Student: The target is ribulose-phosphate 3-epimerase from Bacillota: MLPSFNITRGQAQFCPSILSADFAKLGTVIQQLDGVAHWIHVDIMDGHFVPNLTFGVPIVKAIRAYSQLPFDCHLMVTDPMDYIEGLSAAGADGMTVHLEACPHLHRVVQAIKSAGMSAGVALNPATPVSLLTDILPDLDLVLLMSVNPGFGGQKFIPQVMRKIKNLRSMIDREGLNVHIEVDGGIGLANIDAVYRAGADAMVAGSAVFGALDPTEVLREFAALCPLKSFAVDCQAASGK

The starting binder is a nanobody, numbered sequentially along its chain: EVQLVESGGGLVQAGGSLRLSCVASGIIIESHMMAWYRQPPGNERDWVATILGEIIIYADSVKGRFTVSRDNAKNTLYLQMNSLEPEDTATYYCWDMKNQIWGQGTLVTVSS

Folding the sequences together gives this model.
């Protein structure tokens, strides 16, 4: 279970994408995240759902020993059911699957929860948030892709800002405890806007690990995402 | 430009050994997740082994017979293949995860 969302809604969570790290210095990289990052984001790509390939369960198991932070696993794979048992055994804390890969999405979500992980659903940029209407109550997390998954070097897609706002409104109107994560093209220039649009968790790879001082970048993220007032959202959640 | 060049393939009798090399340019292989894959004739590529930092992970089918090593000064990845079997016949590829780059491959043929 991804634990940090149980404390205060709107408290920004910073989720470095670990596969962007310098593996020659893995111990140092992990130490730099301590106290300034909240989750470790692990991208799993099968070369079929997306053209890029990463390494699945064995890499999660190998990296698990280097960190005590929650592992936020993003599955860009055609058959995510095949990963549930292995990820749970490897010590993953959350498993996020693409709606576009799951014709039986409700079954997959329940299987993830039954395996003891937080269940998330990801949407590609072109997939409307309205498709989540009947699954939202079963979710812990929604991941909005702000780039096309599985392709490098992309800029943040501006139309996703409206998706973040719409999804936040959908969640708050029904009083649901579902967190919004955003992944793709996030850095110092836009993280404030993403957070203010309604995101709870922001994923960044090269903006963190490509910097001279990843710890300082994460501190700057925190300064740009101050805790919001919850009082306005309480009105919406209570049905007033 | 990132480039990976495999060499060391050839014809070997069952039970024999070969050492494959993958010379990299345009990256520092110590900093990357690197892997060996193989493609048997008429089949899809199969994962063989992965190296990241000090961690090395092997497929069950090669564990105990194959050893991955890295020479950082030469920027070269190695695959030592021992106790070769006819089922090990394949084109062997070096792969860099970060750039999604494959080498051209080197053919290993294991005769019975």
């Amino acid at each position: 279970m991804l634990p940090s969302f149980n404390i205060t809604r709107g408290q920004a969570q910073f989720c470095p994408s670990i596969l962007s790290a310098d593996f020659a210095k893995l111990g140092t990289v992990i130490q730099q995240l301590d106290g300034v990052a909240h989750w470790i984001h692990v991208d799993i790509m099968d070369g079929h759902f997306v053209p890029n390939l990463t390494f699945g369960v064995p890499i999660v198991k190998a990296i698990r020993a280097y960190s005590q932070l929650p592992f936020d696993c993003h599955l860009m794979v055609t058959d995510p059911m095949d990963y549930i048992e292995g990820l749970s055994a490897a010590g993953a804390d959350g498993m996020t699957v693409h709606l576009e890969a799951c014709p039986h999405l409700h079954r997959v979500v329940q299987a993830i929860k039954s395996a003891g992980m937080s269940a998330g659903v990801a949407l590609n940029p072109a997939t409307p948030v309205s498709l989540l209407t009947d699954i939202l109550p079963d979710l812990d997390l929604v991941l909005l892709m702000s780039v096309n998954p599985g392709f490098g070097g992309q800029k943040f897609i501006p139309q996703v800002m409206r998706k973040i706002k719409n999804l936040r409104s959908m969640i708050d109107r029904e009083g649901l405890n579902v967190h919004i994560e955003v992944d793709g093209g996030i850095g110092l220039a836009n993280i404030d806007a993403v957070y203010r649009a309604g995101a709870d968790a922001m994923v960044a790879g090269s903006a963190v690990f490509g910097a001279l001082d990843p710890t300082e970048v994460l501190r700057e993220f925190a300064a740009l995402c101050p805790l919001k007032s919850f009082a306005v959202d309480c009105q919406a959640a209570s049905g007033k | 430009e990132v480039q990976l060049v495999e060499s060391g393939g050839g014809l070997v009798q069952a039970g024999g050994s070969l050492r494959l090399s993958c010379v990299a340019s345009g990256i520092i292989i110590e900093s990357h997740m690197m892997a060996w894959y193989r493609q048997p004739p008429g089949n899809e590529r199969d994962w063989v082994a992965t190296i990241l930092g000090e961690i090395i992970i092997y497929a069950d089918s090669v564990k105990g017979r194959f050893t991955v090593s890295r020479d950082n000064a030469k920027n070269t990845l190695y695959l030592q293949m021992n106790s070769l079997e006819p089922e090990d016949t394949a084109t062997y590829y070096c792969w860099d995860m970060k750039n999604q780059i494959w080498g051209q491959g080197t053919l290993v043929t294991v005769s019975s």

How does it sit?

Tutor: Every pose and outcome here reflects a structure prediction model's judgment of the interface, with nothing measured in a lab. The nanobody covers a largely hydrophobic patch of loops and helices. In CDR1, its Glu30 and Ser31 make backbone hydrogen bonds with target Ala24 and Phe23, while Met33 rests against Phe23, Phe55 and Ile59. CDR2 reaches the helix bearing Pro58, Ala62 and Tyr66. CDR3 and framework aromatics gather around target Leu53.

Student: What does S31D do?

Tutor: It is predicted to diminish binding sharply. Binder Ser31 hydrogen-bonds to target Asp22 as well as the Phe23 backbone. With aspartate there, no reliable pose emerges, plausibly because two negative charges would meet.

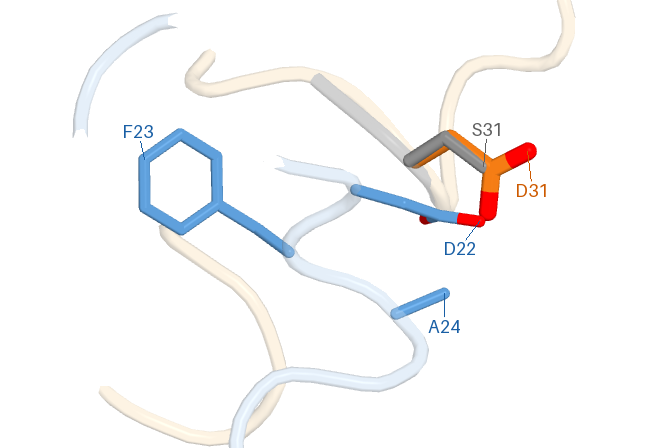
S31D overlaid on the earlier pose near Asp22, Phe23 and Ala24, with the old side chain gray, the new one orange and target residues blue. In every panel, a dashed line is a polar contact in that particular model; some don't hold up in repeat predictions, and the text doesn't count them.

Student: And K98Q, in CDR3?

Tutor: The ranking is essentially unchanged. Binder Lys98 has no stable contact, and glutamine only grazes target Leu19, Ala21 and Phe23. Binder Trp95 also picks up Phe55, but the starting design remains the current lead.

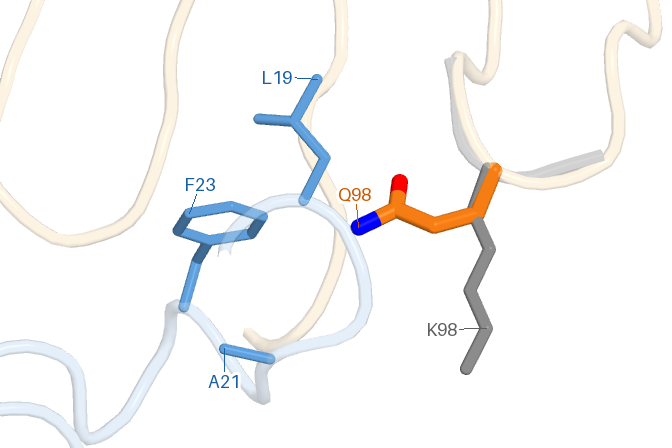
K98Q beside target Leu19, Ala21 and Phe23.

Student: What about S31E/T50S/Q100M?

Tutor: That variant ranks far lower, with no dependable pose. It again puts an acid near target Asp22. It also trims binder Thr50, which brushes Phe55, and replaces Gln100, which lies against Asn52 and hydrogen-bonds to the Leu53 backbone. Any of these could contribute.

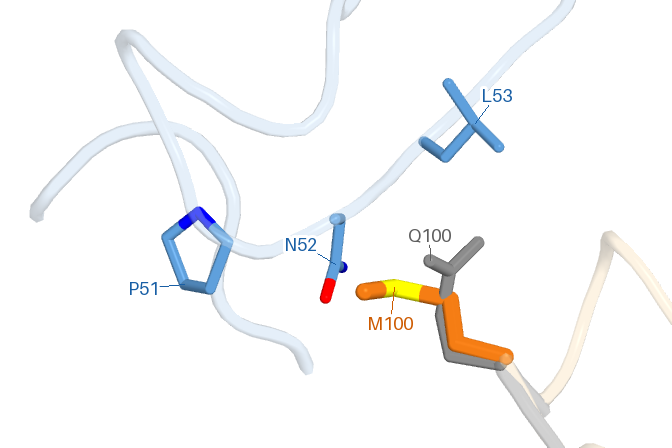
Q100M superimposed on the earlier pose near target Pro51, Asn52 and Leu53.

Student: How does L52F/G53P/W95F fare?

Tutor: Predicted binding drops steeply, and the placement becomes uncertain. Binder Leu52 normally meets target Phe23 and Ile59, Gly53 skims Phe23, and Trp95 covers Leu53. A bulkier ring or a rigid proline might distort CDR2, though the smaller ring at 95 could matter too.

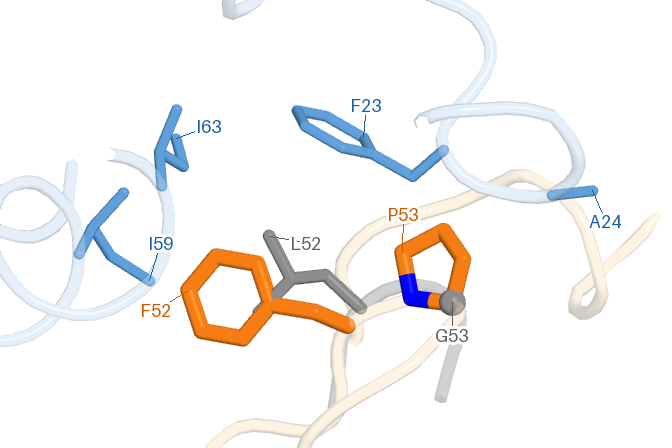
L52F and G53P on the earlier pose, with target Phe23, Ala24, Ile59 and Ile63.

Student: And M33G/T50I/K98Q?

Tutor: This is predicted to boost binding greatly, and it becomes the current lead. Binder Gly33 gives up most of methionine's packing, while Ile50 settles against target Phe55 and Pro58, where threonine only brushed Phe55. Binder Leu52 adds Leu26 and Phe55, and Trp95 adds Phe55, although the Trp47–Phe55 and Ile55–Ala62 contacts go.

Gln98 stays peripheral and was neutral alone, which points toward the other two changes. Isoleucine's larger nonpolar surface may suit Phe55, but this variant cannot divide the credit.

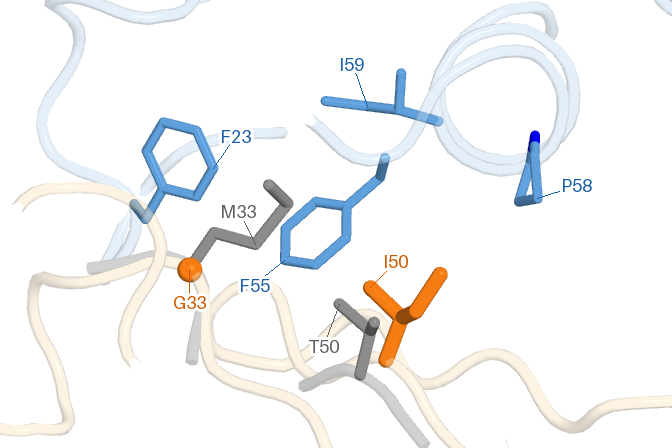
M33G and T50I among target Phe23, Phe55, Pro58 and Ile59.

Student: From there, what does G33M/I50T/I55V give?

Tutor: A much lower rank. Binder Met33 recovers its old contacts, but Thr50 touches target Phe55 without Pro58, and Leu52 loses Phe55. Val55 still reaches Tyr66. The two reversions probably undo the gain, though valine's share is unknown.

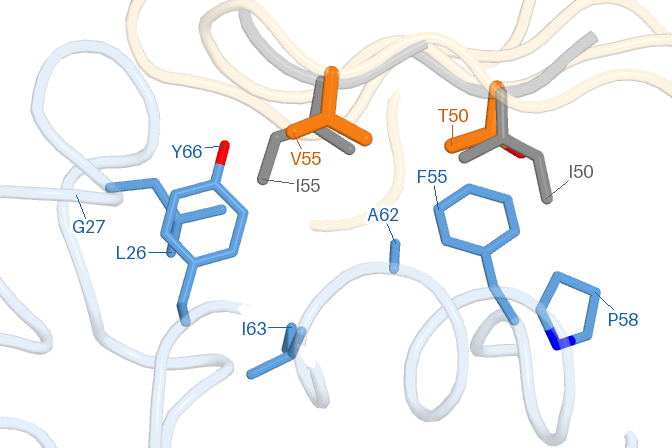
I55V and I50T with target residues including Phe55, Pro58, Ala62 and Tyr66.

Student: What of E30L/I55L/Q100R?

Tutor: Binding is predicted to diminish greatly, and no clear pose forms. In the current lead, binder Glu30 only grazes the target, Ile55 leans on Tyr66, and Gln100 bonds to the Leu53 backbone. Arginine's longer, charged side chain may fit that spot poorly, but it is not tested alone.

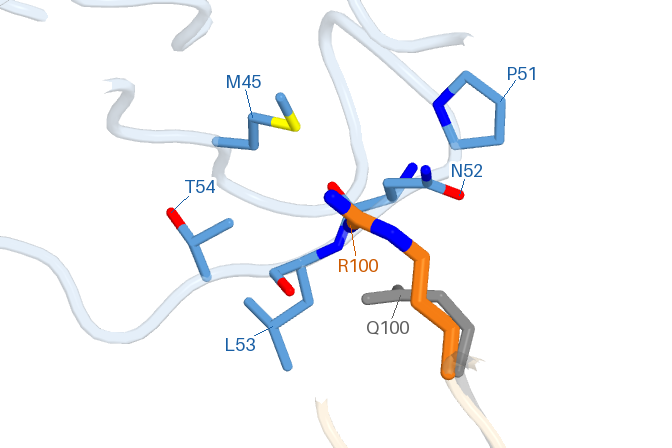
Q100R laid over the earlier pose near target Asn52, Leu53 and Thr54.

Student: And G33L alone?

Tutor: It ranks about level, so glycine stays. Binder Leu33 fills in against target Phe23, Phe55 and Ile59, and Tyr37 and Trp47 gain Phe55. However, binder Leu52 loses Phe55 and Ile59, and Gly53 loses a backbone hydrogen bond to Phe23. The gains and losses seem to cancel.

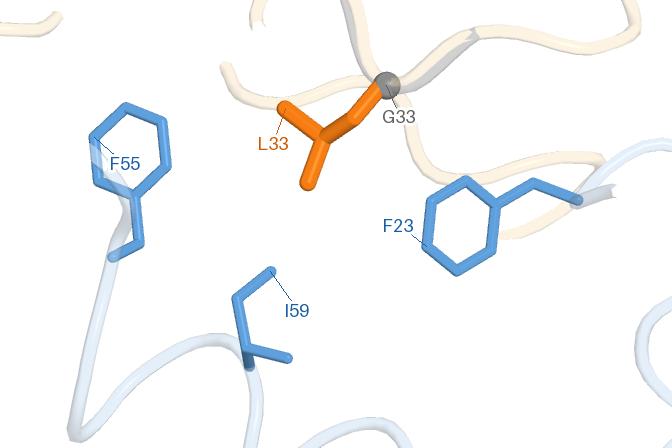
G33L next to target Phe23, Phe55 and Ile59.

Student: How about G33N/I50F/Q100I?

Tutor: It falls far below the current lead, without a trustworthy pose. Binder Asn33 would bring a polar group to target Phe23 and Phe55, Phe50 might crowd Phe55 and Pro58, and Ile100 has no side-chain amide to offer the Leu53 backbone. Their effects cannot be separated.

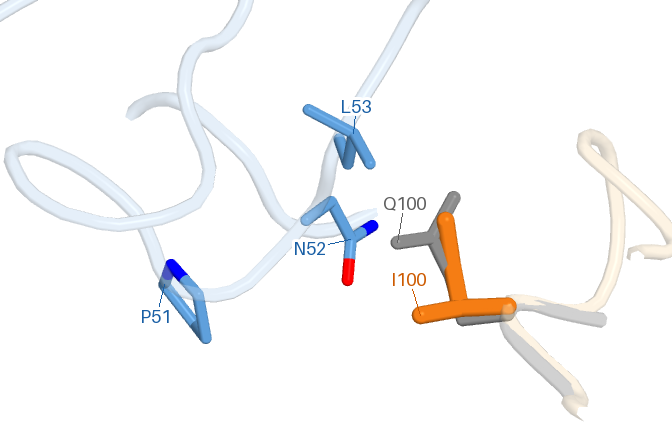
Q100I placed on the earlier pose beside target Pro51, Asn52 and Leu53.

Student: What happens with L52T/I55W/I57P?

Tutor: A large loss of binding is predicted, and the pose is unresolved. All three replace aliphatic CDR2 contacts: binder Leu52 on target Phe23, Leu26, Phe55 and Ile59, Ile55 on Tyr66, and Ile57 on Pro58 and Ala62. Shrinking one, enlarging another and constraining the backbone at the third likely spoils the fit.

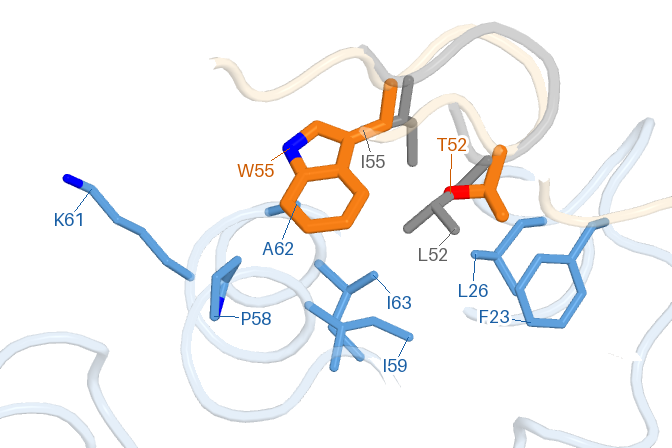
L52T and I55W overlaid on the earlier pose near target Phe23, Leu26, Ile59 and Ala62.

Student: And Q98L?

Tutor: This one ranks much lower and yields no convincing pose. Binder Gln98 makes only glancing contact with target Leu19 and Phe23, so lost contacts hardly explain it. Since lysine and glutamine are both tolerated, the position may need a polar side chain.

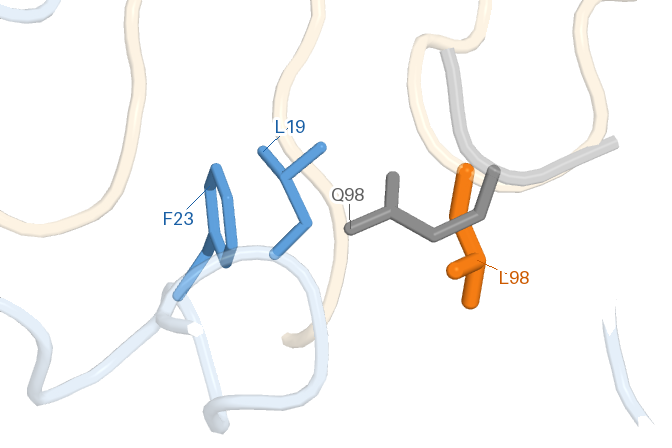
Q98L superimposed on the earlier pose near target Leu19 and Phe23.

Student: What does I56L do?

Tutor: It is predicted to boost binding and becomes the current lead. Neither residue at this CDR2 position touches the target consistently, so contacts do not explain the gain. Leucine might subtly help position its neighbors, binder Ile55 and Ile57.

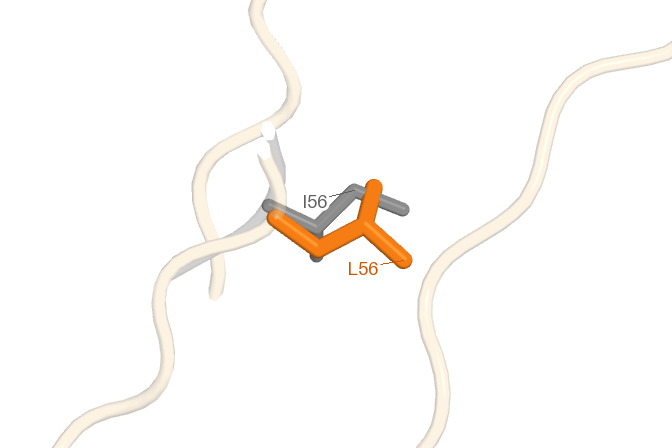
I56L, with no target residue near enough to be drawn.

Student: How does G33S compare?

Tutor: It ranks far lower. Binder Ser33 sits closer to target Phe23 and Phe55 than glycine does, and Ile50 picks up Pro58, but Ser31 loses its backbone hydrogen bond to Phe23. Size alone is an unlikely cause, since leucine was tolerated. A hydroxyl may be unwelcome between those aromatic rings.

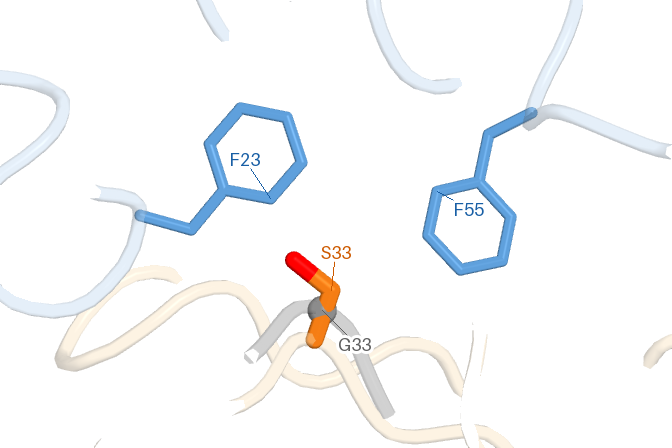
G33S beside target Phe23 and Phe55.

Student: And S31R/A35F/I55M?

Tutor: Predicted binding diminishes heavily, with no credible pose. Binder Ser31 supplies a backbone bond to target Phe23, Ala35 sits against Phe55, and Ile55 meets Tyr66. Phenylalanine may not fit in alanine's space, but the other changes could also be responsible.

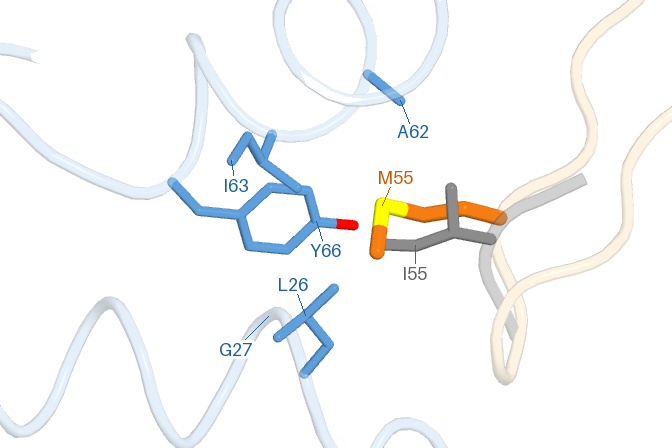
I55M with target Leu26, Gly27, Ala62, Ile63 and Tyr66.

Student: What about E30R/I50T/M97N?

Tutor: The variant ranks far beneath the current lead and has no settled pose. Binder Glu30 has little contact to lose, but Ile50 rests on target Phe55, and Met97 on Phe23, Thr54 and Phe55. Making both more polar plausibly weakens this hydrophobic center, though the charge reversal may contribute.

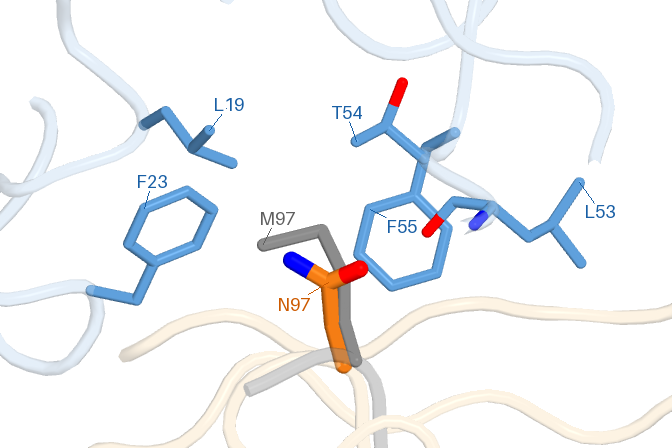
M97N on the earlier pose near target Phe23, Thr54 and Phe55.

Student: Which design is best overall?

Tutor: The one carrying M33G/T50I/I56L/K98Q, which ranks far higher than the start and has a confidently predicted interface: EVQLVESGGGLVQAGGSLRLSCVASGIIIESHGMAWYRQPPGNERDWVAIILGEILIYADSVKGRFTVSRDNAKNTLYLQMNSLEPEDTATYYCWDMQNQIWGQGTLVTVSS

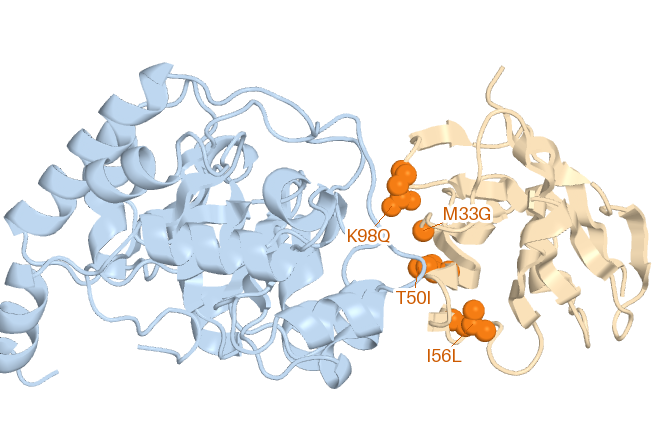
The final complex, with the target pale blue, the binder pale orange and side chains that differ from the start as orange spheres.

Student: So what does this target want from a binder?

Tutor: The predictions favor nonpolar cover for target Phe23 and Phe55, supplied by binder Ala35, Ile50, Leu52, Trp95 and Met97. Aliphatic Ile55 and Ile57 meet the target helix at Tyr66, Pro58 and Ala62, with Trp47 also on Pro58 and leucine preferred at 56. Binder Trp95 and Trp102 cover target Leu53, while Gln100 bonds to its backbone. Binder Ser31 and Gly53 make backbone hydrogen bonds with Phe23.

They also favor glycine or leucine at binder position 33 and a polar residue at 98. The clearest changes to avoid are aspartate at 31, serine at 33 and leucine at 98. CDR2 prolines, added aromatic bulk and replacements for Gln100 look unfavorable too, though only from variants with several changes at once.